Engineer: What is the target, and what are we starting from?

Target sequence: MDILKREEIDSLINENLILIDPEGTQVELKVVEVESTILNGDEWDSFHVILEGTEAFHVPQGTYKFAHEKLGEIDMFMSPNSQTEYEIVVSRKRDA

Starting nanobody: EVQLVESGGGLVQAGGSLRLSCVASGITLDYGLMAWYRQPPGNERDWVATIHIDRTYYADSVKGRFTVSRDNAKNTLYLQMNSLEPEDTATYYCWDQSEQIWGQGTLVTVSS

Structure prediction before any mutation:
């Protein structure tokens, strides 16, 4: 398991990530939004990434490999919000 | 040091129940994202359940049977496993997203 960094994913808004499932099937998900969660504050750096797919496929909640030239390959948990919209949540406690 | 230590695994007959514990030290288990994974013998590690703040998520294969929770007073993440099936046989690991660390695992064997 890996952890997305906010500054890296911010730079990828409107770009596609390649999602690779355990069977090697690949789909593209577009990064459309990066926003802080309610947990974000003095103790936590917490954000979510909204990804958009298409009606041609649906990805169930789970852990997947995501690939992009600027990220390499990272393993992240992702959950669907709808048929075509997905969310990755990242929460990291800030250094004291 | 930051450490996660799982316990509660063992041998159980199908239809039985177990509760796994993951005790953290060196960090406070509070609202961050934590998860349970399992590795069946000879297979890859599969996602089981995730908790973030008060939201919980489950793999389809365990929905309705497993419950993830945490107890901040005991600094412990739990996995309550009910209606166990032989396919649930695996080493179960807890994971903390913030520290990027795994526990050492606890073995669950479900006999038919």

Analyst: The target is a DUF6916 family protein from Pseudoalteromonas; the sequence may be one domain of it. The binder is a nanobody, which reaches its target mainly through three loops, CDR1 to CDR3. Every structure and binding effect we discuss is a computed estimate that only experiments could confirm.

Engineer: What does the site look like?

Analyst: It is mostly strand surface, with loops at its edges. Greasy target residues such as L39, F77 and V89 sit among polar ones such as Q61, S79 and S91. E43 and E87 bring negative charge, R92 and K93 positive. In the starting model, CDR2 covers L39, F77 and V89, while CDR3 reaches I3, W44 and the strand from V89 to K93.

Engineer: The first round pairs Y31→I in CDR1 with Y57→E in CDR2. Does this variant represent an improvement in binding?

Analyst: No, a predicted regression, and a large one. The working design stays as it is. Y57 lies against the target's Q61, F77 and S79; E57 keeps only a hydrogen bond to Q61, and the whole binder shifts. I31 still touches L39 and adds W44. A charged side chain probably suits F77 poorly, but the two swaps came together, so their shares are unknown.

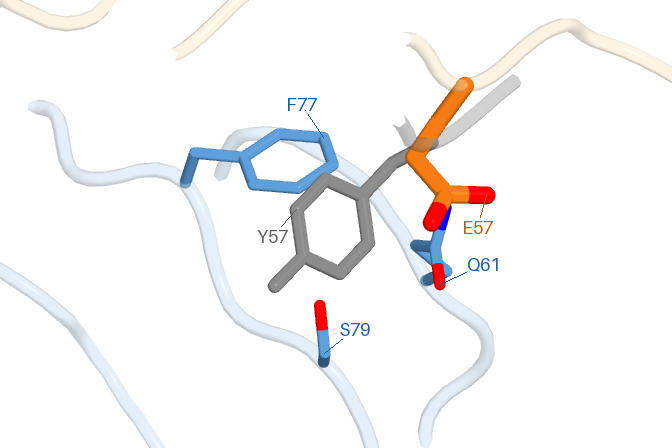
Y57→E near target residues Q61, F77 and S79, with the old side chain gray, the new one orange and the target blue. Dashes in these pictures mark polar contacts in a single prediction; a bond that most other predictions lack is treated as absent in the text.

Engineer: Next, T50→K in CDR2 with Q100→K in CDR3. Better, worse, or the same as the working design?

Analyst: Much worse, by prediction, so neither swap is kept. T50 rests on F77, while Q100 touches D2 and I3 and hydrogen-bonds to the backbone of I3. With both lysines in, the model gives no trustworthy placement. Putting positive charge beside F77 and I3 is a plausible cause, though the round can't separate the two.

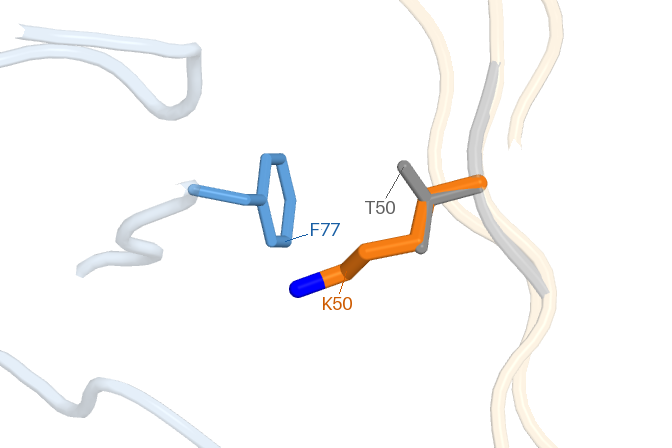
T50→K near target residue F77, with the variant laid onto the earlier design's pose.

Engineer: I53→D, also in CDR2. Does it reduce how well the binder holds onto the target?

Analyst: Yes, the predicted hold is much reduced, and I53 stays. The isoleucine sits against L39, grease on grease. Aspartate is charged and likely a poor partner for that leucine; the model can't place the variant with confidence.

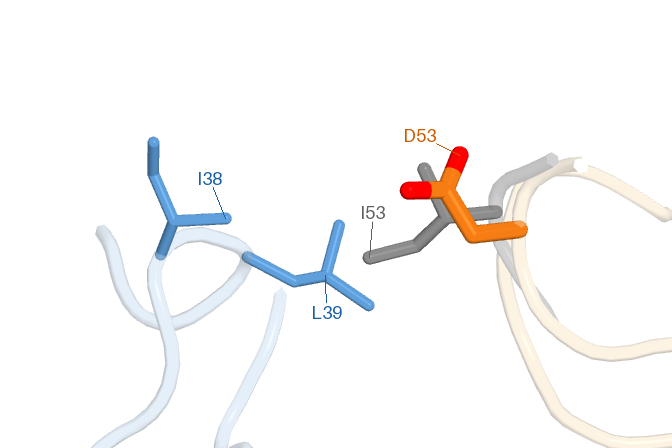
I53→D near target residues I38 and L39.

Engineer: Now Y31→I by itself. Is binding gained or reduced?

Analyst: Reduced, according to the prediction, though less severely than in the pair with Y57→E. Y31 is retained. Both side chains touch L39, and the only listed loss is elsewhere, where Q97 lets go of I3. That is thin evidence, so the contacts don't really explain the drop.

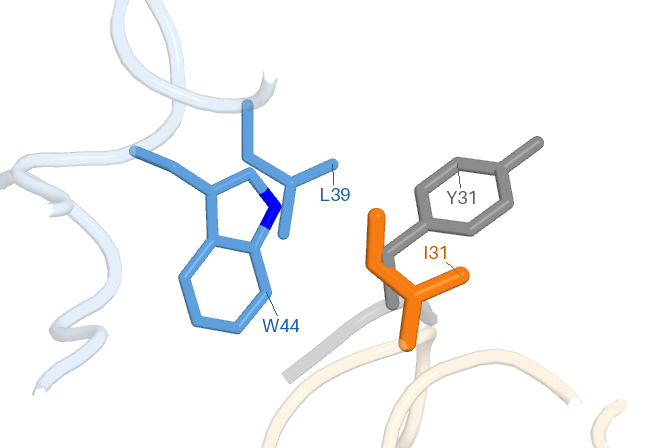
Y31→I near target residues L39 and W44.

Engineer: Y58→H, towards the end of CDR2. Does it leave binding unchanged?

Analyst: No, predicted binding goes up, and H58 joins the working design. Position 58 hydrogen-bonds to Q61 through its own backbone, and does so with either side chain. The contacts therefore don't show where the gain comes from.

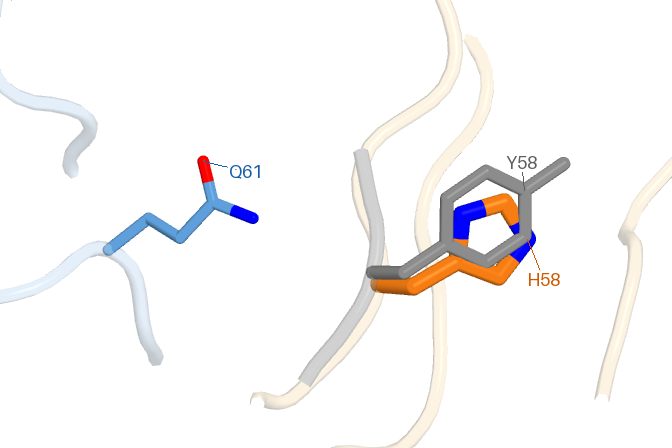
Y58→H near target residue Q61.

Engineer: On that new background, H52→F in CDR2 together with Q100→W in CDR3. Characterise the effect on binding.

Analyst: Unfavourable: predicted binding suffers badly, and both swaps are dropped. H52 touches V89 and hydrogen-bonds to S91. F52 gives up that bond but spreads over T37, L39 and V89. W100 covers D2 and I3, where Q100 now touches only I3. Meanwhile Y37 and W95 lose M1, and Q97 loses I3. The bulky tryptophan may be disturbing its neighbours, but the pair leaves that unproven.

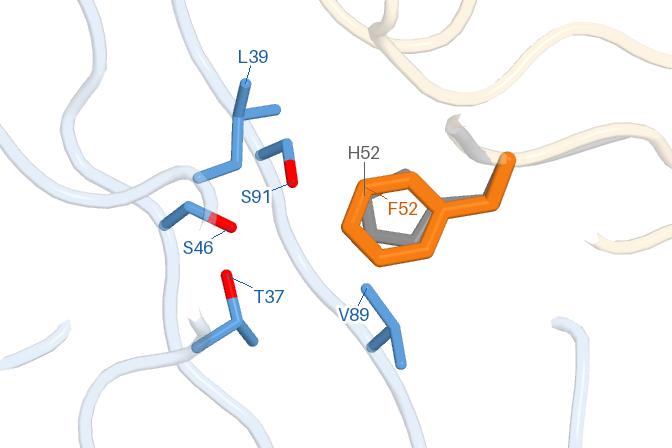
H52→F near target residues T37, L39, S46, V89 and S91.

Engineer: Back to position 57, with Y57→S alone. Does this represent an improvement?

Analyst: No, a large predicted regression; Y57 remains. The tyrosine spans Q61, F77 and S79. Serine is probably too small to cover that patch, and no reliable placement comes out of the model.

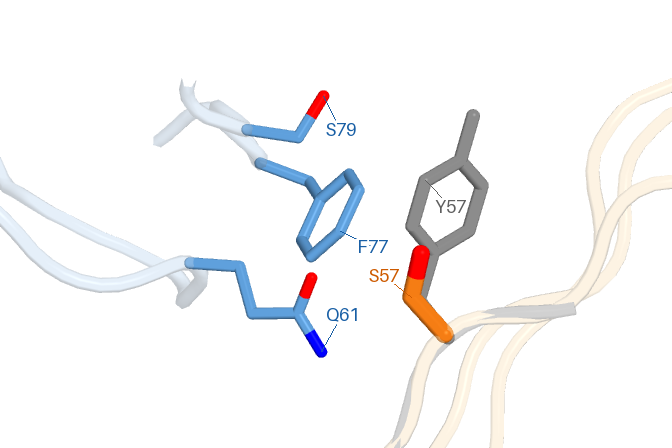
Y57→S near target residues Q61, F77 and S79, with the variant laid onto the earlier design's pose.

Engineer: I53→R: better, worse, or the same?

Analyst: Much worse in the prediction, so I53 stays again. In the current model the isoleucine only grazes I38 and L39. R53 does lie against L39, yet T28 loses its backbone hydrogen bond to K93, Y37 loses M1 and Y57 loses S79. New touches on W44, F77 and T63 don't compensate. As with aspartate, a charge beside L39 is the likely problem.

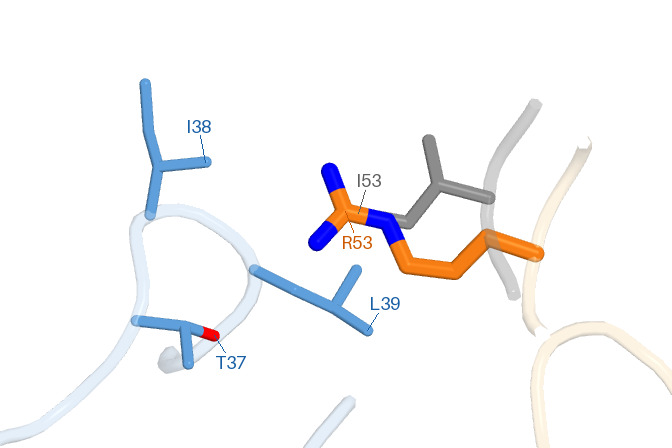
I53→R near target residues T37, I38 and L39.

Engineer: H52→L, alone this time. Does it reduce the binder's hold?

Analyst: Yes, the hold is predicted to weaken, and H52 is kept. L52 still touches V89 but drops the hydrogen bond to S91. The binder shifts, with contacts traded around CDR1. Leucine can't form that bond through its side chain, and probably offers too little in return.

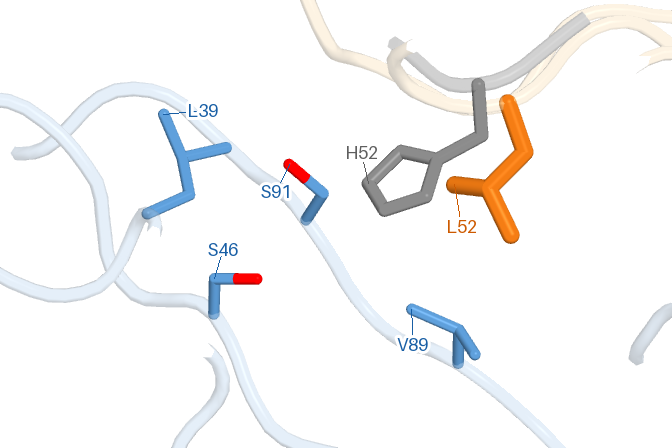
H52→L near target residues L39, S46, V89 and S91.

Engineer: Y57→H keeps a ring at 57. Is binding gained or reduced?

Analyst: Strongly reduced, by prediction; Y57 stays. H57 still touches Q61 and F77 and even hydrogen-bonds to Q61, but it loses S79. R55 also gains a salt bridge with E87. Despite those additions the variant falls far behind, perhaps because histidine's smaller, more polar ring covers F77 less well.

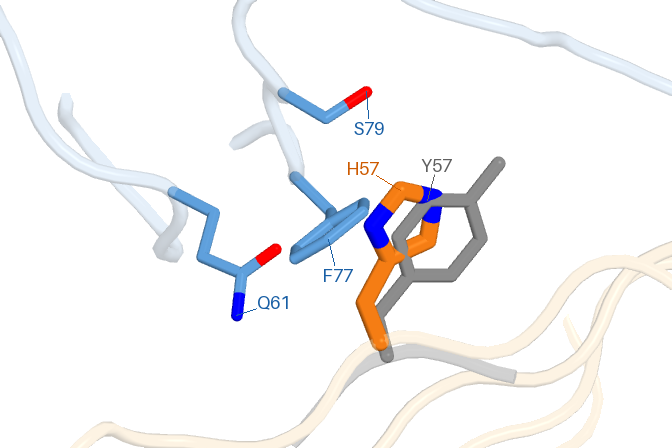
Y57→H near target residues Q61, F77 and S79.

Engineer: And Y57→I, greasy but without a ring. Does that leave binding unchanged?

Analyst: No, predicted binding goes down a long way, and the tyrosine holds its place. I57 keeps F77 but loses Q61 and S79. W47 also drops G62, and T28 its bond to K93. So grease alone doesn't seem to be enough; tyrosine's larger aromatic side chain likely matters.

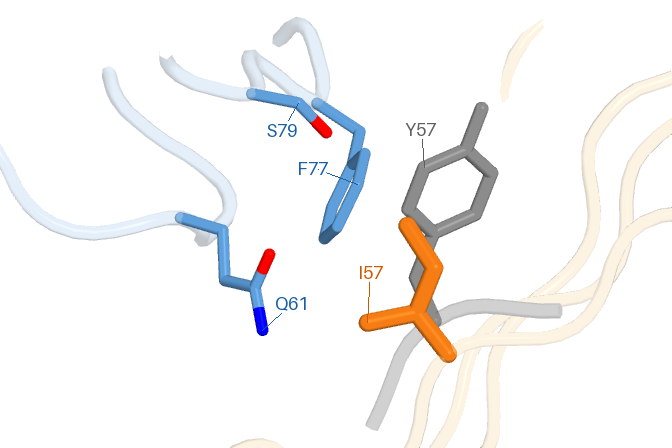
Y57→I near target residues Q61, F77 and S79.

Engineer: T28→E in CDR1 with Y57→Q. Characterise that one.

Analyst: Unfavourable, with a large predicted loss, so neither is adopted. T28 hydrogen-bonds to K93 through its backbone, and Y57 covers its usual three residues. No dependable placement emerges for the double variant. Glutamine lacks tyrosine's ring, which fits the earlier rounds at 57, but the part played by T28→E stays open.

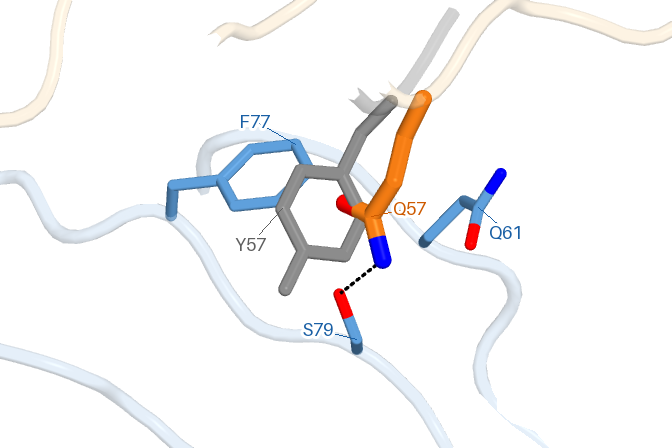
Y57→Q near target residues Q61, F77 and S79.

Engineer: S98→V, in CDR3. Is it an improvement?

Analyst: No, a predicted regression, and S98 stays. The serine side chain hydrogen-bonds to the backbone of K93. Valine can't do that; it rests on L4 and R92 instead, and the binder shifts. The lost hydrogen bond is a reasonable explanation.

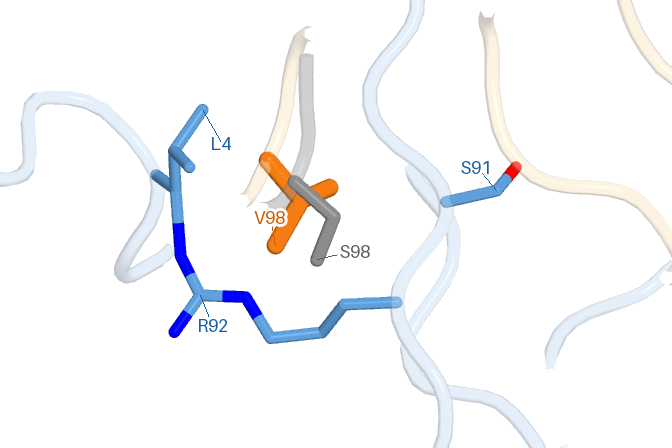
S98→V near target residues L4, S91 and R92, with the old binder laid onto the new pose.

Engineer: Two phenylalanines in CDR2: T50→F and H52→F together. Better, worse, or the same?

Analyst: Better, by prediction, and both enter the working design. F50 keeps F77 and adds T63. F52 trades the hydrogen bond to S91 for contact with T37, L39 and V89. R55 now forms a salt bridge with E87, and the backbone of L33 bonds to S91. Y37 loses M1 and T63, and Y57 loses Q61. Greater aromatic coverage of a greasy surface probably helps, but the round doesn't say which phenylalanine matters more.

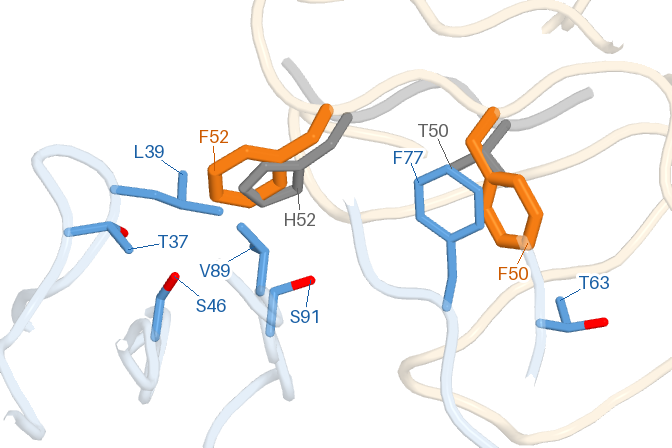
T50→F and H52→F near target residues T37, L39, S46, T63, F77, V89 and S91.

Engineer: With those in place, Y31→G in CDR1. Does it reduce the hold?

Analyst: No, the hold is predicted to become firmer, and G31 is carried forward. Y31 was only grazing L39 by this stage, and G31 does the same. Little contact was there to lose, but nothing listed accounts for a gain.

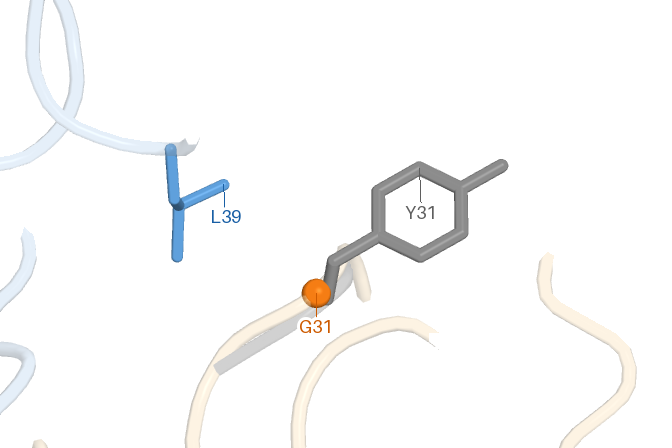
Y31→G near target residue L39.

Engineer: Y57→R with S98→D. Is binding gained or reduced?

Analyst: Greatly reduced in the prediction; both original residues stay. Y57 covers F77 and S79 here, while S98 touches W44 and R92 and hydrogen-bonds to the backbone of K93. The model can't settle on a placement for the pair. Arginine's charge is probably unwelcome against F77, but aspartate's share can't be told apart.

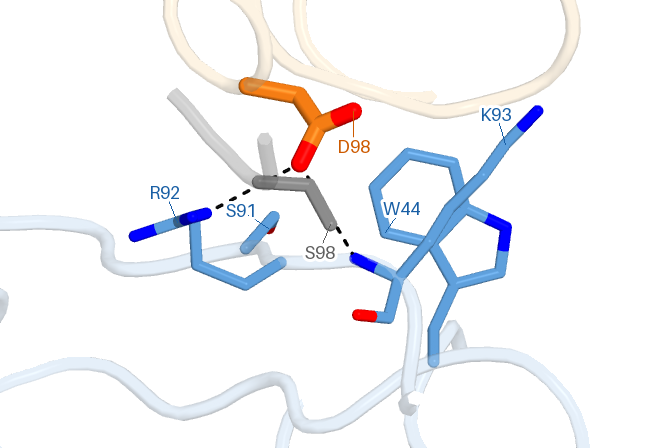
S98→D near target residues W44, S91, R92 and K93.

Engineer: L33→S, in CDR1. Does it leave binding unchanged?

Analyst: No, predicted binding drops sharply, and L33 stays. The backbone bond to S91 survives, and the serine side chain adds another. Elsewhere D30 loses its hydrogen bond to W44, and Q97 loses one to S91. Giving up leucine's greasy bulk may be costly, though the contacts don't explain so large a fall.

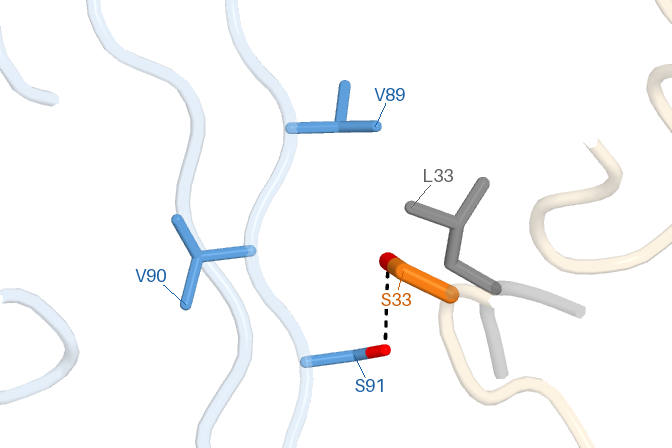
L33→S near target residues V89, V90 and S91.

Engineer: H58→Q, revisiting the end of CDR2. Characterise the effect.

Analyst: Neutral: predicted binding is essentially unaltered, so H58 simply stays. The backbone hydrogen bond to Q61 is there with either residue, which fits a side chain that contributes little directly.

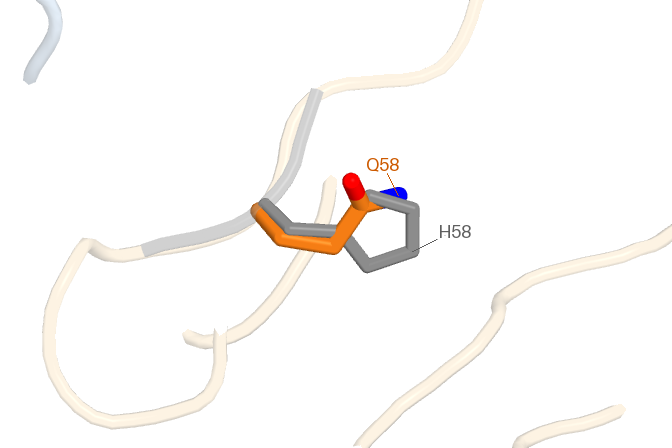
H58→Q, with no target residue close enough to be drawn.

Engineer: R55→Y, in CDR2. Does this represent an improvement?

Analyst: No, a severe predicted regression; R55 remains. Arginine's positive charge pairs with the negative E87. Tyrosine carries no such charge and finds no steady partner on the target, while L33 and Q97 each lose a hydrogen bond to S91. Losing the charge pair is the likeliest cause.

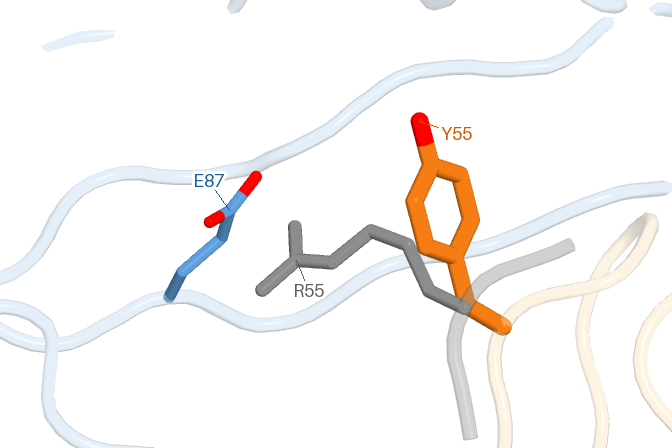
R55→Y near target residue E87.

Engineer: Where does that leave the working design?

Analyst: It carries four swaps from the start: Y31→G, T50→F, H52→F and Y58→H. It is the best of the series, predicted to bind far better than the starting nanobody.

Final design: EVQLVESGGGLVQAGGSLRLSCVASGITLDGGLMAWYRQPPGNERDWVAFIFIDRTYHADSVKGRFTVSRDNAKNTLYLQMNSLEPEDTATYYCWDQSEQIWGQGTLVTVSS

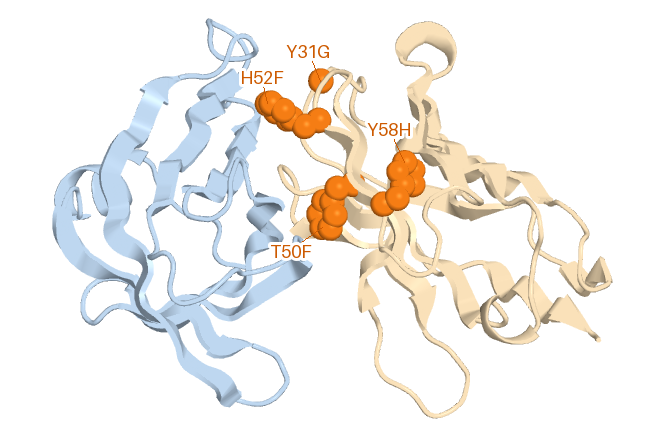
The whole final complex, with the target pale blue, the binder pale orange and the side chains that differ from the start shown as orange spheres.

Engineer: So what does this target want from a binder?

Analyst: The predictions favor a broad, greasy, largely aromatic CDR2 with polar contacts around it. Position 57 is the clearest case: keep tyrosine against F77. Serine, histidine and isoleucine each cost a lot alone, and glutamate, glutamine and arginine appeared only in pairs that fell just as far.

Phenylalanines at 50 and 52 are favored together, over T63 and F77 and over T37, L39 and V89. Neither was tested alone, and leucine at 52 did worse than histidine.

Keep arginine at 55 to meet E87, leucine at 33, and serine at 98 for its bond to the backbone of K93. At 53, keep isoleucine near L39 and avoid charge, since both aspartate and arginine lost heavily.

Position 58 is forgiving: histidine was favored over tyrosine, and glutamine matched it. At 31, glycine was favored and isoleucine was not, for reasons the contacts don't reveal. Glutamine at 100 is the safer choice, although lysine and tryptophan there were tried only alongside other swaps.

Above all, avoid placing charge against the greasy patches, and put it where the target offers an opposite charge.